Tuning a nanobody against a putative pterin-4-alpha-carbinolamine dehydratase

The target is a putative pterin-4-alpha-carbinolamine dehydratase from Neisseriaceae.

Target sequence: MKLTELECRAGAPRLGAVELDDLLDALPEWALDGDAITREYRFADYYRTIAFVNALAWIAHQADHHPDLSVHYNRVVVRFGTHDAGGVTLNDLICAARCDALLEHAA

Starting nanobody, numbered sequentially along the chain: QVQLQESGGGLVQAGGSLRLSCAASGNIRDFKVMGWYRQAPGKEREFVAAILSSRVEYYADSVKGRFTISRDNAKNTVYLQMNSLKPEDTAVYYCASLDGKYWGQGTQVTVSS

Structure prediction before any mutation:
Amino acid sequence: MKLTELECRAGAPRLGAVELDDLLDALPEWALDGDAITREYRFADYYRTIAFVNALAWIAHQADHHPDLSVHYNRVVVRFGTHDAGGVTLNDLICAARCDALLEHAA
Amino acid sequence: QVQLQESGGGLVQAGGSLRLSCAASGNIRDFKVMGWYRQAPGKEREFVAAILSSRVEYYADSVKGRFTISRDNAKNTVYLQMNSLKPEDTAVYYCASLDGKYWGQGTQVTVSS
Repeated sequence: MKLTELECRAGAPRLGAVELDDLLDALPEWALDGDAITREYRFADYYRTIAFVNALAWIAHQADHHPDLSVHYNRVVVRFGTHDAGGVTLNDLICAARCDALLEHAA
Repeated sequence: QVQLQESGGGLVQAGGSLRLSCAASGNIRDFKVMGWYRQAPGKEREFVAAILSSRVEYYADSVKGRFTISRDNAKNTVYLQMNSLKPEDTAVYYCASLDGKYWGQGTQVTVSS
């Protein structure tokens, strides 16, 4: 079972600290930052950076679960958290894994 | 290393119920997420349900309200209670862990109309 294969749920509860730490082993490029997880993606130029953002927007739209983004000419910082749960939920990890999977198609 | 074995499949009429079991031969506490997939002939495998070690439940939209996942960590077992079964639920059901490589035999569920 891969995180990318799970379906997000409404009303997902906040993950406990031990469970979250264990699950983040599957997302080695992501880090806990307060009530969220973050990753910085880097690209060769602005065109590739924006292409990734557009692909990510589709993932967020399908999941009905949206990150905060900081977009620069050659990088994007992606931040997933679940406001209603007061922290990180499995929905955040599912969406993070789907964003990472976009890089496999660019190979 | 954990090995997973599914059981409890069979033939049932539409509207009926089945309970699947997934017995682990190792320490199930090493698995953060346990769950079920299904695969019908000629189709890609489909996520059905997952349960976290905290017992938080996740379901595919197609089974919500009809299926219930549970786990018994003392018995190293995960269960899938399937109610109100439909012909489209017909598939081989596989138990899996997060990022696990177990592709076991699965258990056949056949729902006749």

Every structure and every effect on binding described here is a computational prediction, not a measurement.

The first step is G35L, in the binder's CDR1. With it in place, the target is predicted to be engaged worse than by the starting design, which remains the reference, meaning the best design so far. Glycine only grazes target M1, while leucine packs against it. However, binder S97 loses its backbone hydrogen bond to that same methionine, and other packing shifts. The added bulk may disturb how the target's N-terminus sits against the nanobody.

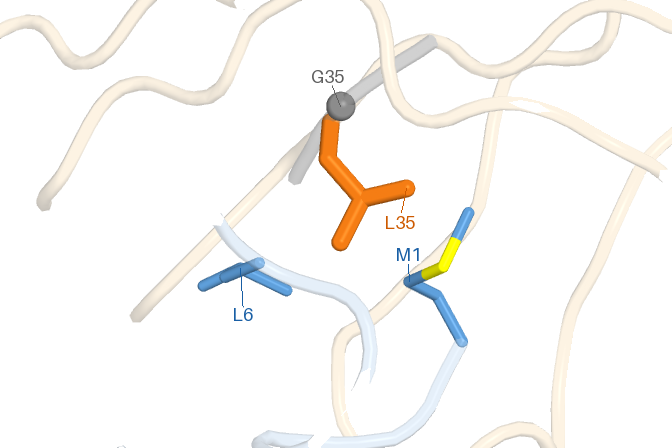
G35L beside target M1 and L6, with the old side chain in gray, the new one in orange and target residues in blue. Throughout, dashed lines are the polar contacts of just the one model drawn; the text goes by what most predictions agree on, which may be fewer bonds.

D99V, in CDR3, greatly weakens predicted binding. In the reference, the aspartate's backbone forms a hydrogen bond with the backbone of target M1. The valine variant yields no reliable model of the complex, so there are no new contacts to compare. A branched, hydrophobic side chain may suit this loop poorly, but that is a guess.

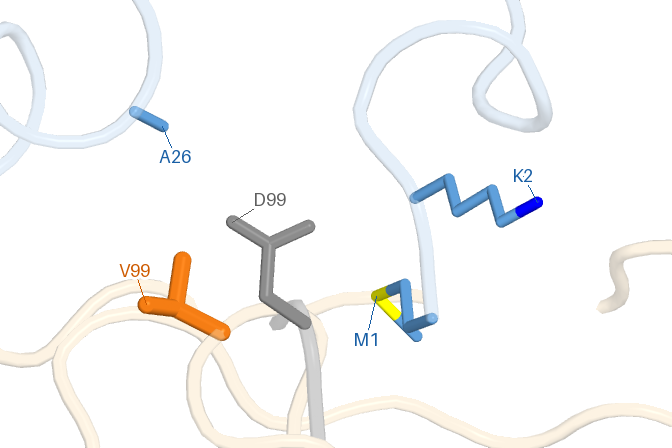
D99V near target M1, K2 and A26, with the variant laid onto the earlier design's pose.

In the presence of L98Y, also in CDR3, modelled binding appears enhanced, and this design becomes the reference. Leucine lies against target M1, K2 and L3. Tyrosine keeps the L3 contact, reaches target L23 and A26 on a helix, and forms a hydrogen bond to the backbone of L23. A ring tipped with a hydroxyl plausibly suits a hydrophobic patch with an accessible backbone group. Next door, binder D99 gains a salt bridge to target K2.

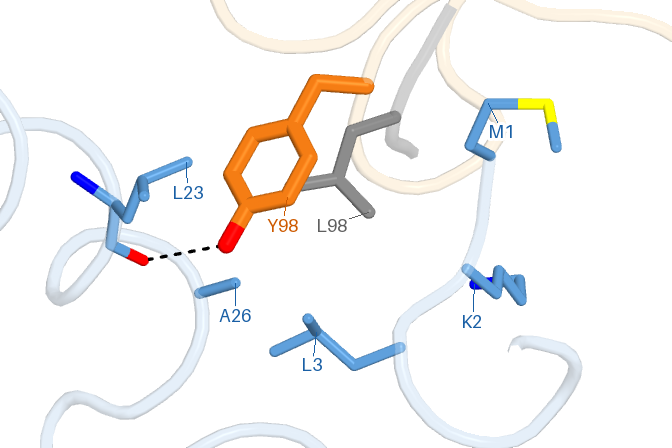
L98Y among target M1, K2, L3, L23 and A26.

What G100N produces, further along CDR3, is tighter predicted binding, so the reference now carries both L98Y and G100N. Glycine hardly reaches target M1 and K2, whereas asparagine rests against both and forms a hydrogen bond to the backbone of M1. Its amide probably gives the loop another hold on the N-terminus. Elsewhere, binder R29 gains a salt bridge to target D21, while binder R45 loses its bridge to target E5.

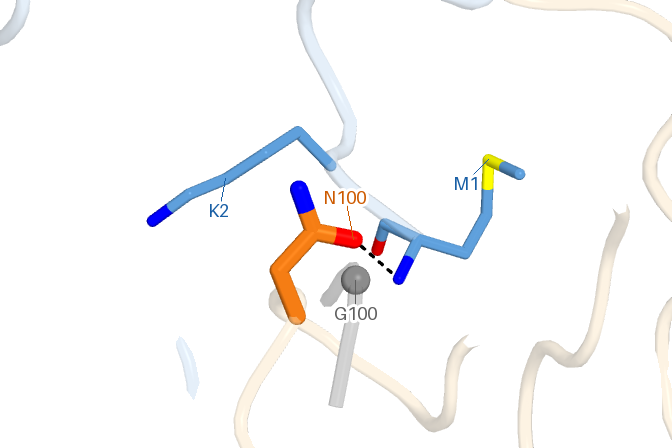
G100N beside target M1 and K2.

With Y58L in place in CDR2, the target is expected to be held less well than by the reference. Tyrosine and leucine both pack against target L6, R9 and L90, so the local contacts do not explain the drop. The broad ring may cover this surface better, though salt bridges also rearrange elsewhere.

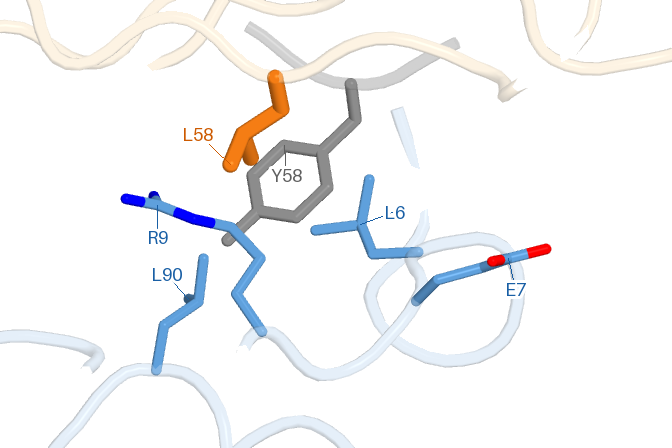
Y58L among target L6, E7, R9 and L90.

S97F, in CDR3, sharply weakens computed binding. Serine pairs its backbone with that of target M1, but phenylalanine loses this hydrogen bond and scarcely meets the methionine. Binder R29 also loses its salt bridges to target D21 and D22. A large ring here seems incompatible with the reference's way of docking.

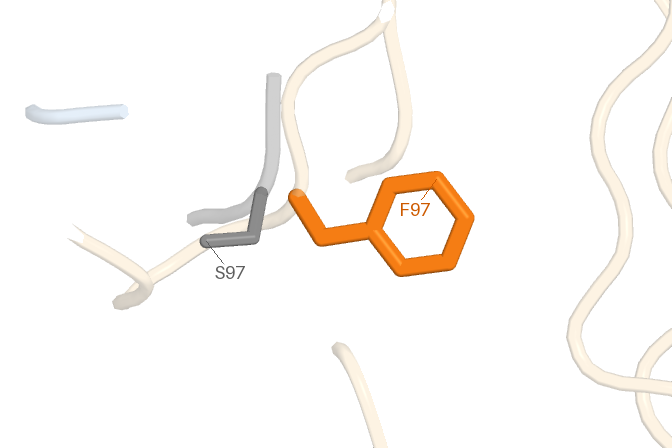
S97F with the old binder laid onto the new pose and no target residue close enough to draw.

In the presence of Y98F, predicted binding appears greatly diminished. Phenylalanine packs against target L3, L23 and A26 just as tyrosine does, but without a hydroxyl it cannot bond to the backbone of L23. The only other loss is the contact between binder D99 and target A26. This clean comparison suggests that much of the tyrosine's value lies in its hydrogen bond.

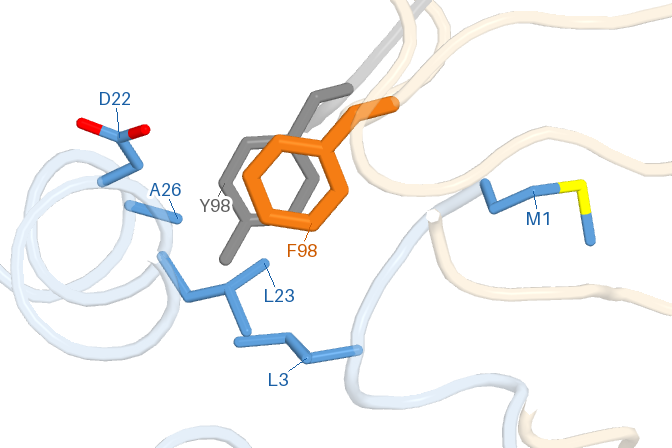
Y98F among target M1, L3, D22, L23 and A26.

What Y98S produces is far weaker modelled binding. Serine gives up the tyrosine's contacts with target L3, L23 and A26 and merely brushes target M1. Binder Y37 also loses its hydrogen bond to target E5. A hydroxyl apparently does little here without a ring to fill the space and carry it to the helix.

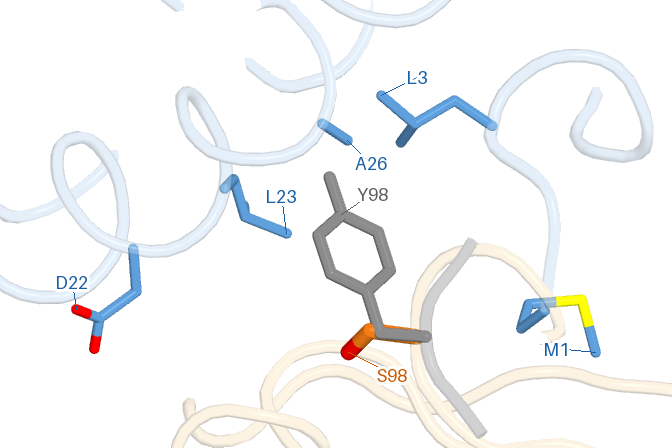
Y98S with target M1, L3, D22, L23 and A26.

With Y98H in place, predicted engagement of the target is much poorer than with the reference. No dependable pose emerges to compare with the tyrosine's fit against the target helix. Histidine is aromatic and can donate a hydrogen bond, but it may be too short or too polar for this site.

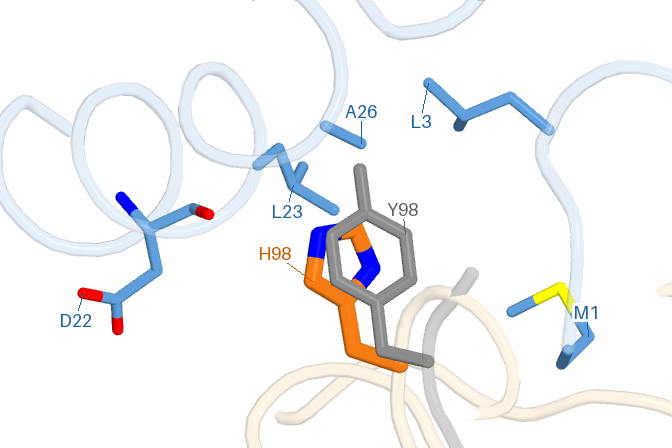
Y98H alongside target M1, L3, D22, L23 and A26.

R29V, in CDR1, has essentially no effect on predicted binding, and the reference stays as it is. Arginine forms salt bridges with target D21, D22 and D25, while valine makes no consistent contact. Exposed salt bridges often contribute little because water competes for the charges. The hydrogen bonds that binder S53 and S54 regain with target E19 may also offset the loss.

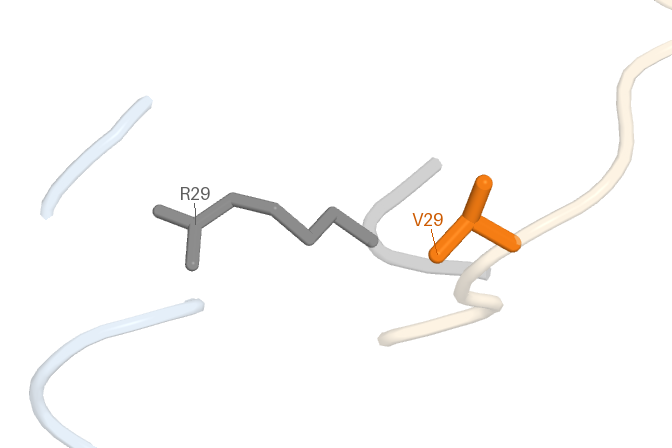
R29V with the old binder laid onto the new pose and no target residue near enough to show.

In the presence of A96G, at the base of CDR3, computed binding appears severely reduced. Alanine and glycine both make only glancing contact with target M1, so direct contacts do not account for this. Farther away, binder K32 shifts its salt bridge from target D22 to D25. Glycine may loosen the loop that positions binder residues 97 to 100.

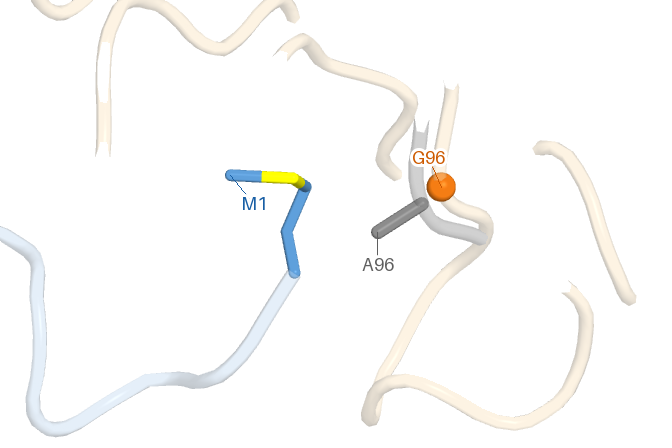
A96G near target M1.

The replacement D99Y produces weaker predicted binding. Tyrosine keeps the backbone bond to target M1 and the packing against target K2 and A26, and it adds packing and a hydrogen bond at target L3. But the salt bridge to K2 disappears, and binder N100 stops packing against target M1 and K2. Together with the valine result, this suggests that a small acidic residue suits the position better than a more hydrophobic one.

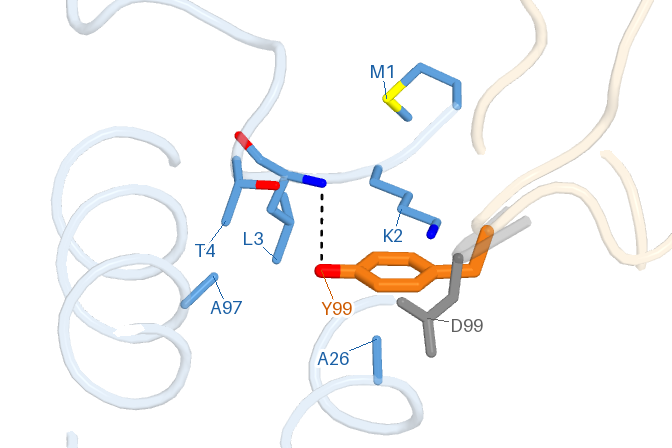
D99Y among target M1, K2, L3, T4 and A26.

With V33I in place in CDR1, the target is predicted to be engaged about as well as by the reference, and the replacement is not kept. Valine touches target M1, and isoleucine extends this to target L23, while binder D99 loses its packing against target K2. The extra hydrophobic contact brings no evident net benefit.

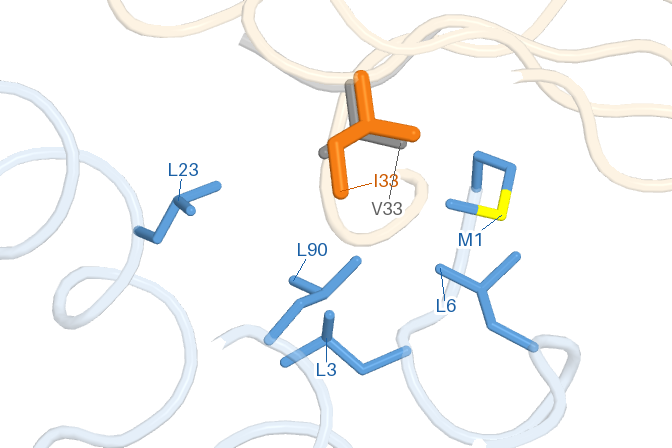
V33I among target M1, L3, L6, L23 and L90.

S97N weakens modelled binding. Asparagine preserves the serine's backbone bond to target M1, but the surroundings shift: binder Y37 loses its hydrogen bond to target E5, and binder F47 and D99 lose packing against target M1 and K2, respectively. Since phenylalanine costs even more, this position probably has little room to spare.

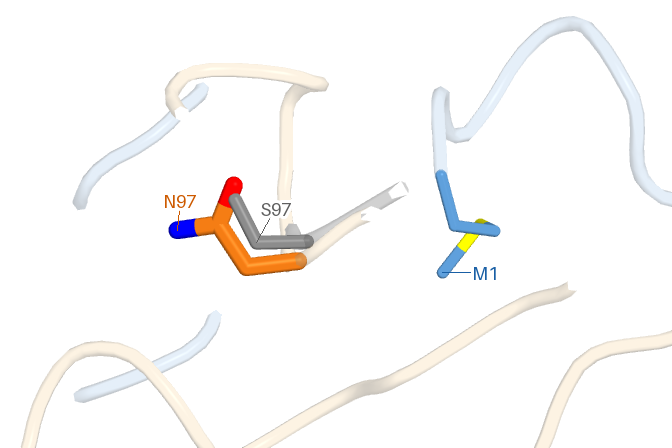
S97N beside target M1.

In the presence of A50S, in CDR2, predicted binding appears diminished. Both residues lie against target M1, so the direct contact offers no clear explanation, though binder F47 loses its own contact with that methionine. A polar hydroxyl may be unwelcome beside a hydrophobic side chain, where it could shed water without finding a new partner.

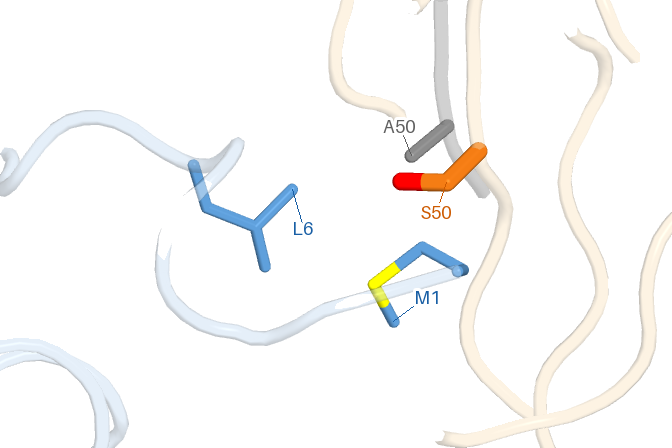
A50S beside target M1 and L6.

What Y98M produces is much weaker computed binding. The complex cannot be modelled with confidence, so the methionine's contacts are unknown. It is hydrophobic, but it has neither the rigid ring that tyrosine lays against target L3, L23 and A26 nor the hydroxyl that reaches the helix backbone.

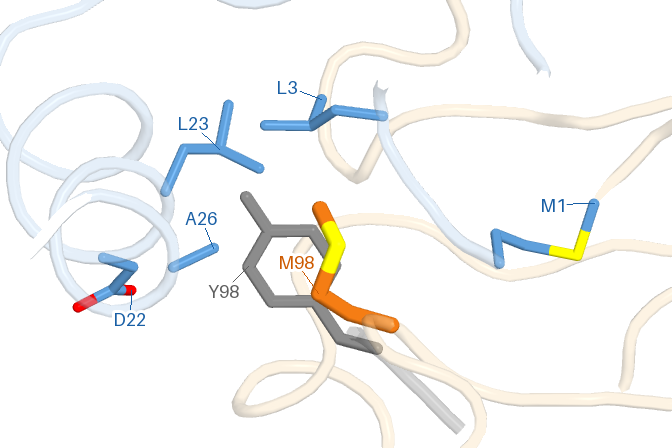
Y98M with target M1, L3, D22, L23 and A26.

With S54N in place in CDR2, the target is expected to be held about as well as by the reference, which keeps its serine. Either residue only skims target E19, and no other contacts change. This looks like an edge position with room for either small polar side chain.

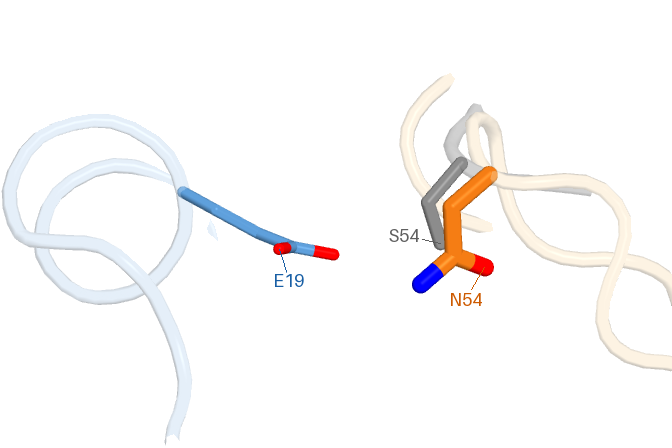
S54N near target E19.

R29Y leaves predicted binding about the same and is not carried forward. Tyrosine gives up the arginine's salt bridges to target D21, D22 and D25 and finds no lasting contact of its own. As with valine, binder S53 regains a hydrogen bond to target E19. Two very different replacements now suggest that the arginine is dispensable.

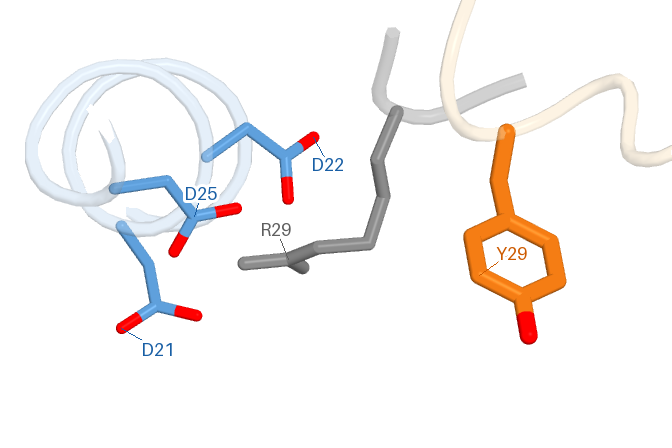
R29Y near target D21, D22 and D25.

In the presence of V33L, modelled binding appears enhanced, and this design becomes the reference. Leucine keeps the valine's contact with target M1 and also reaches target L6. Binder K32 and L52 gain packing against target L23, although binder Y37 loses its hydrogen bond to target E5. Isoleucine is the same size and brings no gain, so shape probably matters: leucine branches farther from the backbone, which may let it fit against L6.

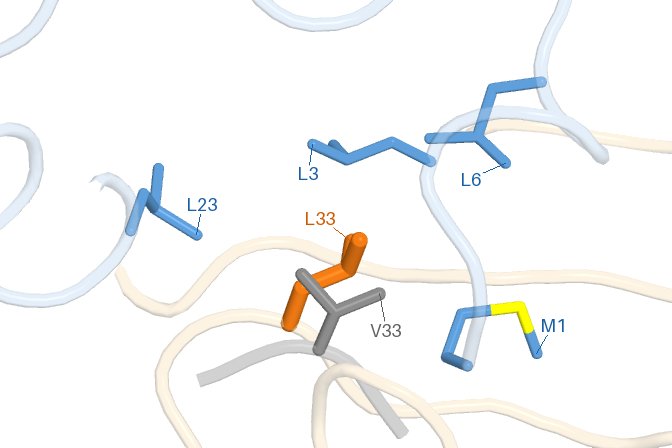
V33L among target M1, L3, L6 and L23.

The best design overall carries V33L, L98Y and G100N. It is predicted to bind far better than the starting nanobody, and its interface is modelled with confidence.

Final sequence: QVQLQESGGGLVQAGGSLRLSCAASGNIRDFKLMGWYRQAPGKEREFVAAILSSRVEYYADSVKGRFTISRDNAKNTVYLQMNSLKPEDTAVYYCASYDNKYWGQGTQVTVSS

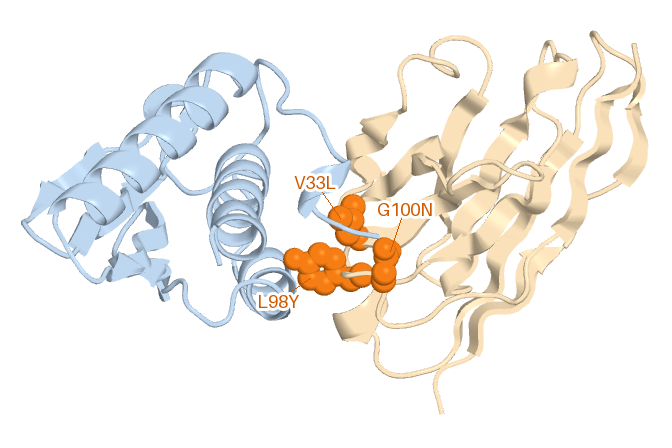
The whole final complex, with the target in pale blue, the binder in pale orange and the side chains of V33L, L98Y and G100N as orange spheres.

The predictions favor a binder that surrounds the target's N-terminus and reaches across to the helix bearing target L23 and A26. In CDR3, the backbones of binder S97 and D99 and the side chain of N100 form hydrogen bonds to target M1. The preferred residues among those tried are alanine at 96, a small serine at 97, an acidic aspartate at 99 facing target K2, and asparagine at 100. Binder position 98 calls for tyrosine, apparently because it supplies both a ring for packing and a hydroxyl that reaches the backbone of target L23.

Around that core, the models favor hydrophobic side chains of a fitting shape: leucine at binder position 33 against target M1 and L6, alanine at 50 against target M1, and tyrosine at 58 over target L6, R9 and L90. The binder's framework residues Y37 and F47 also line the N-terminal segment, though no step tests them. Binder positions 29 and 54 tolerate the replacements tried, with no predicted gain.

The predictions argue against added bulk at binder positions 35 and 97, glycine at 96, a hydroxyl at 50, and giving up the ring at 58 or the acid at 99. The most consistent warning concerns binder Y98, where even removing the hydroxyl carries a large predicted cost.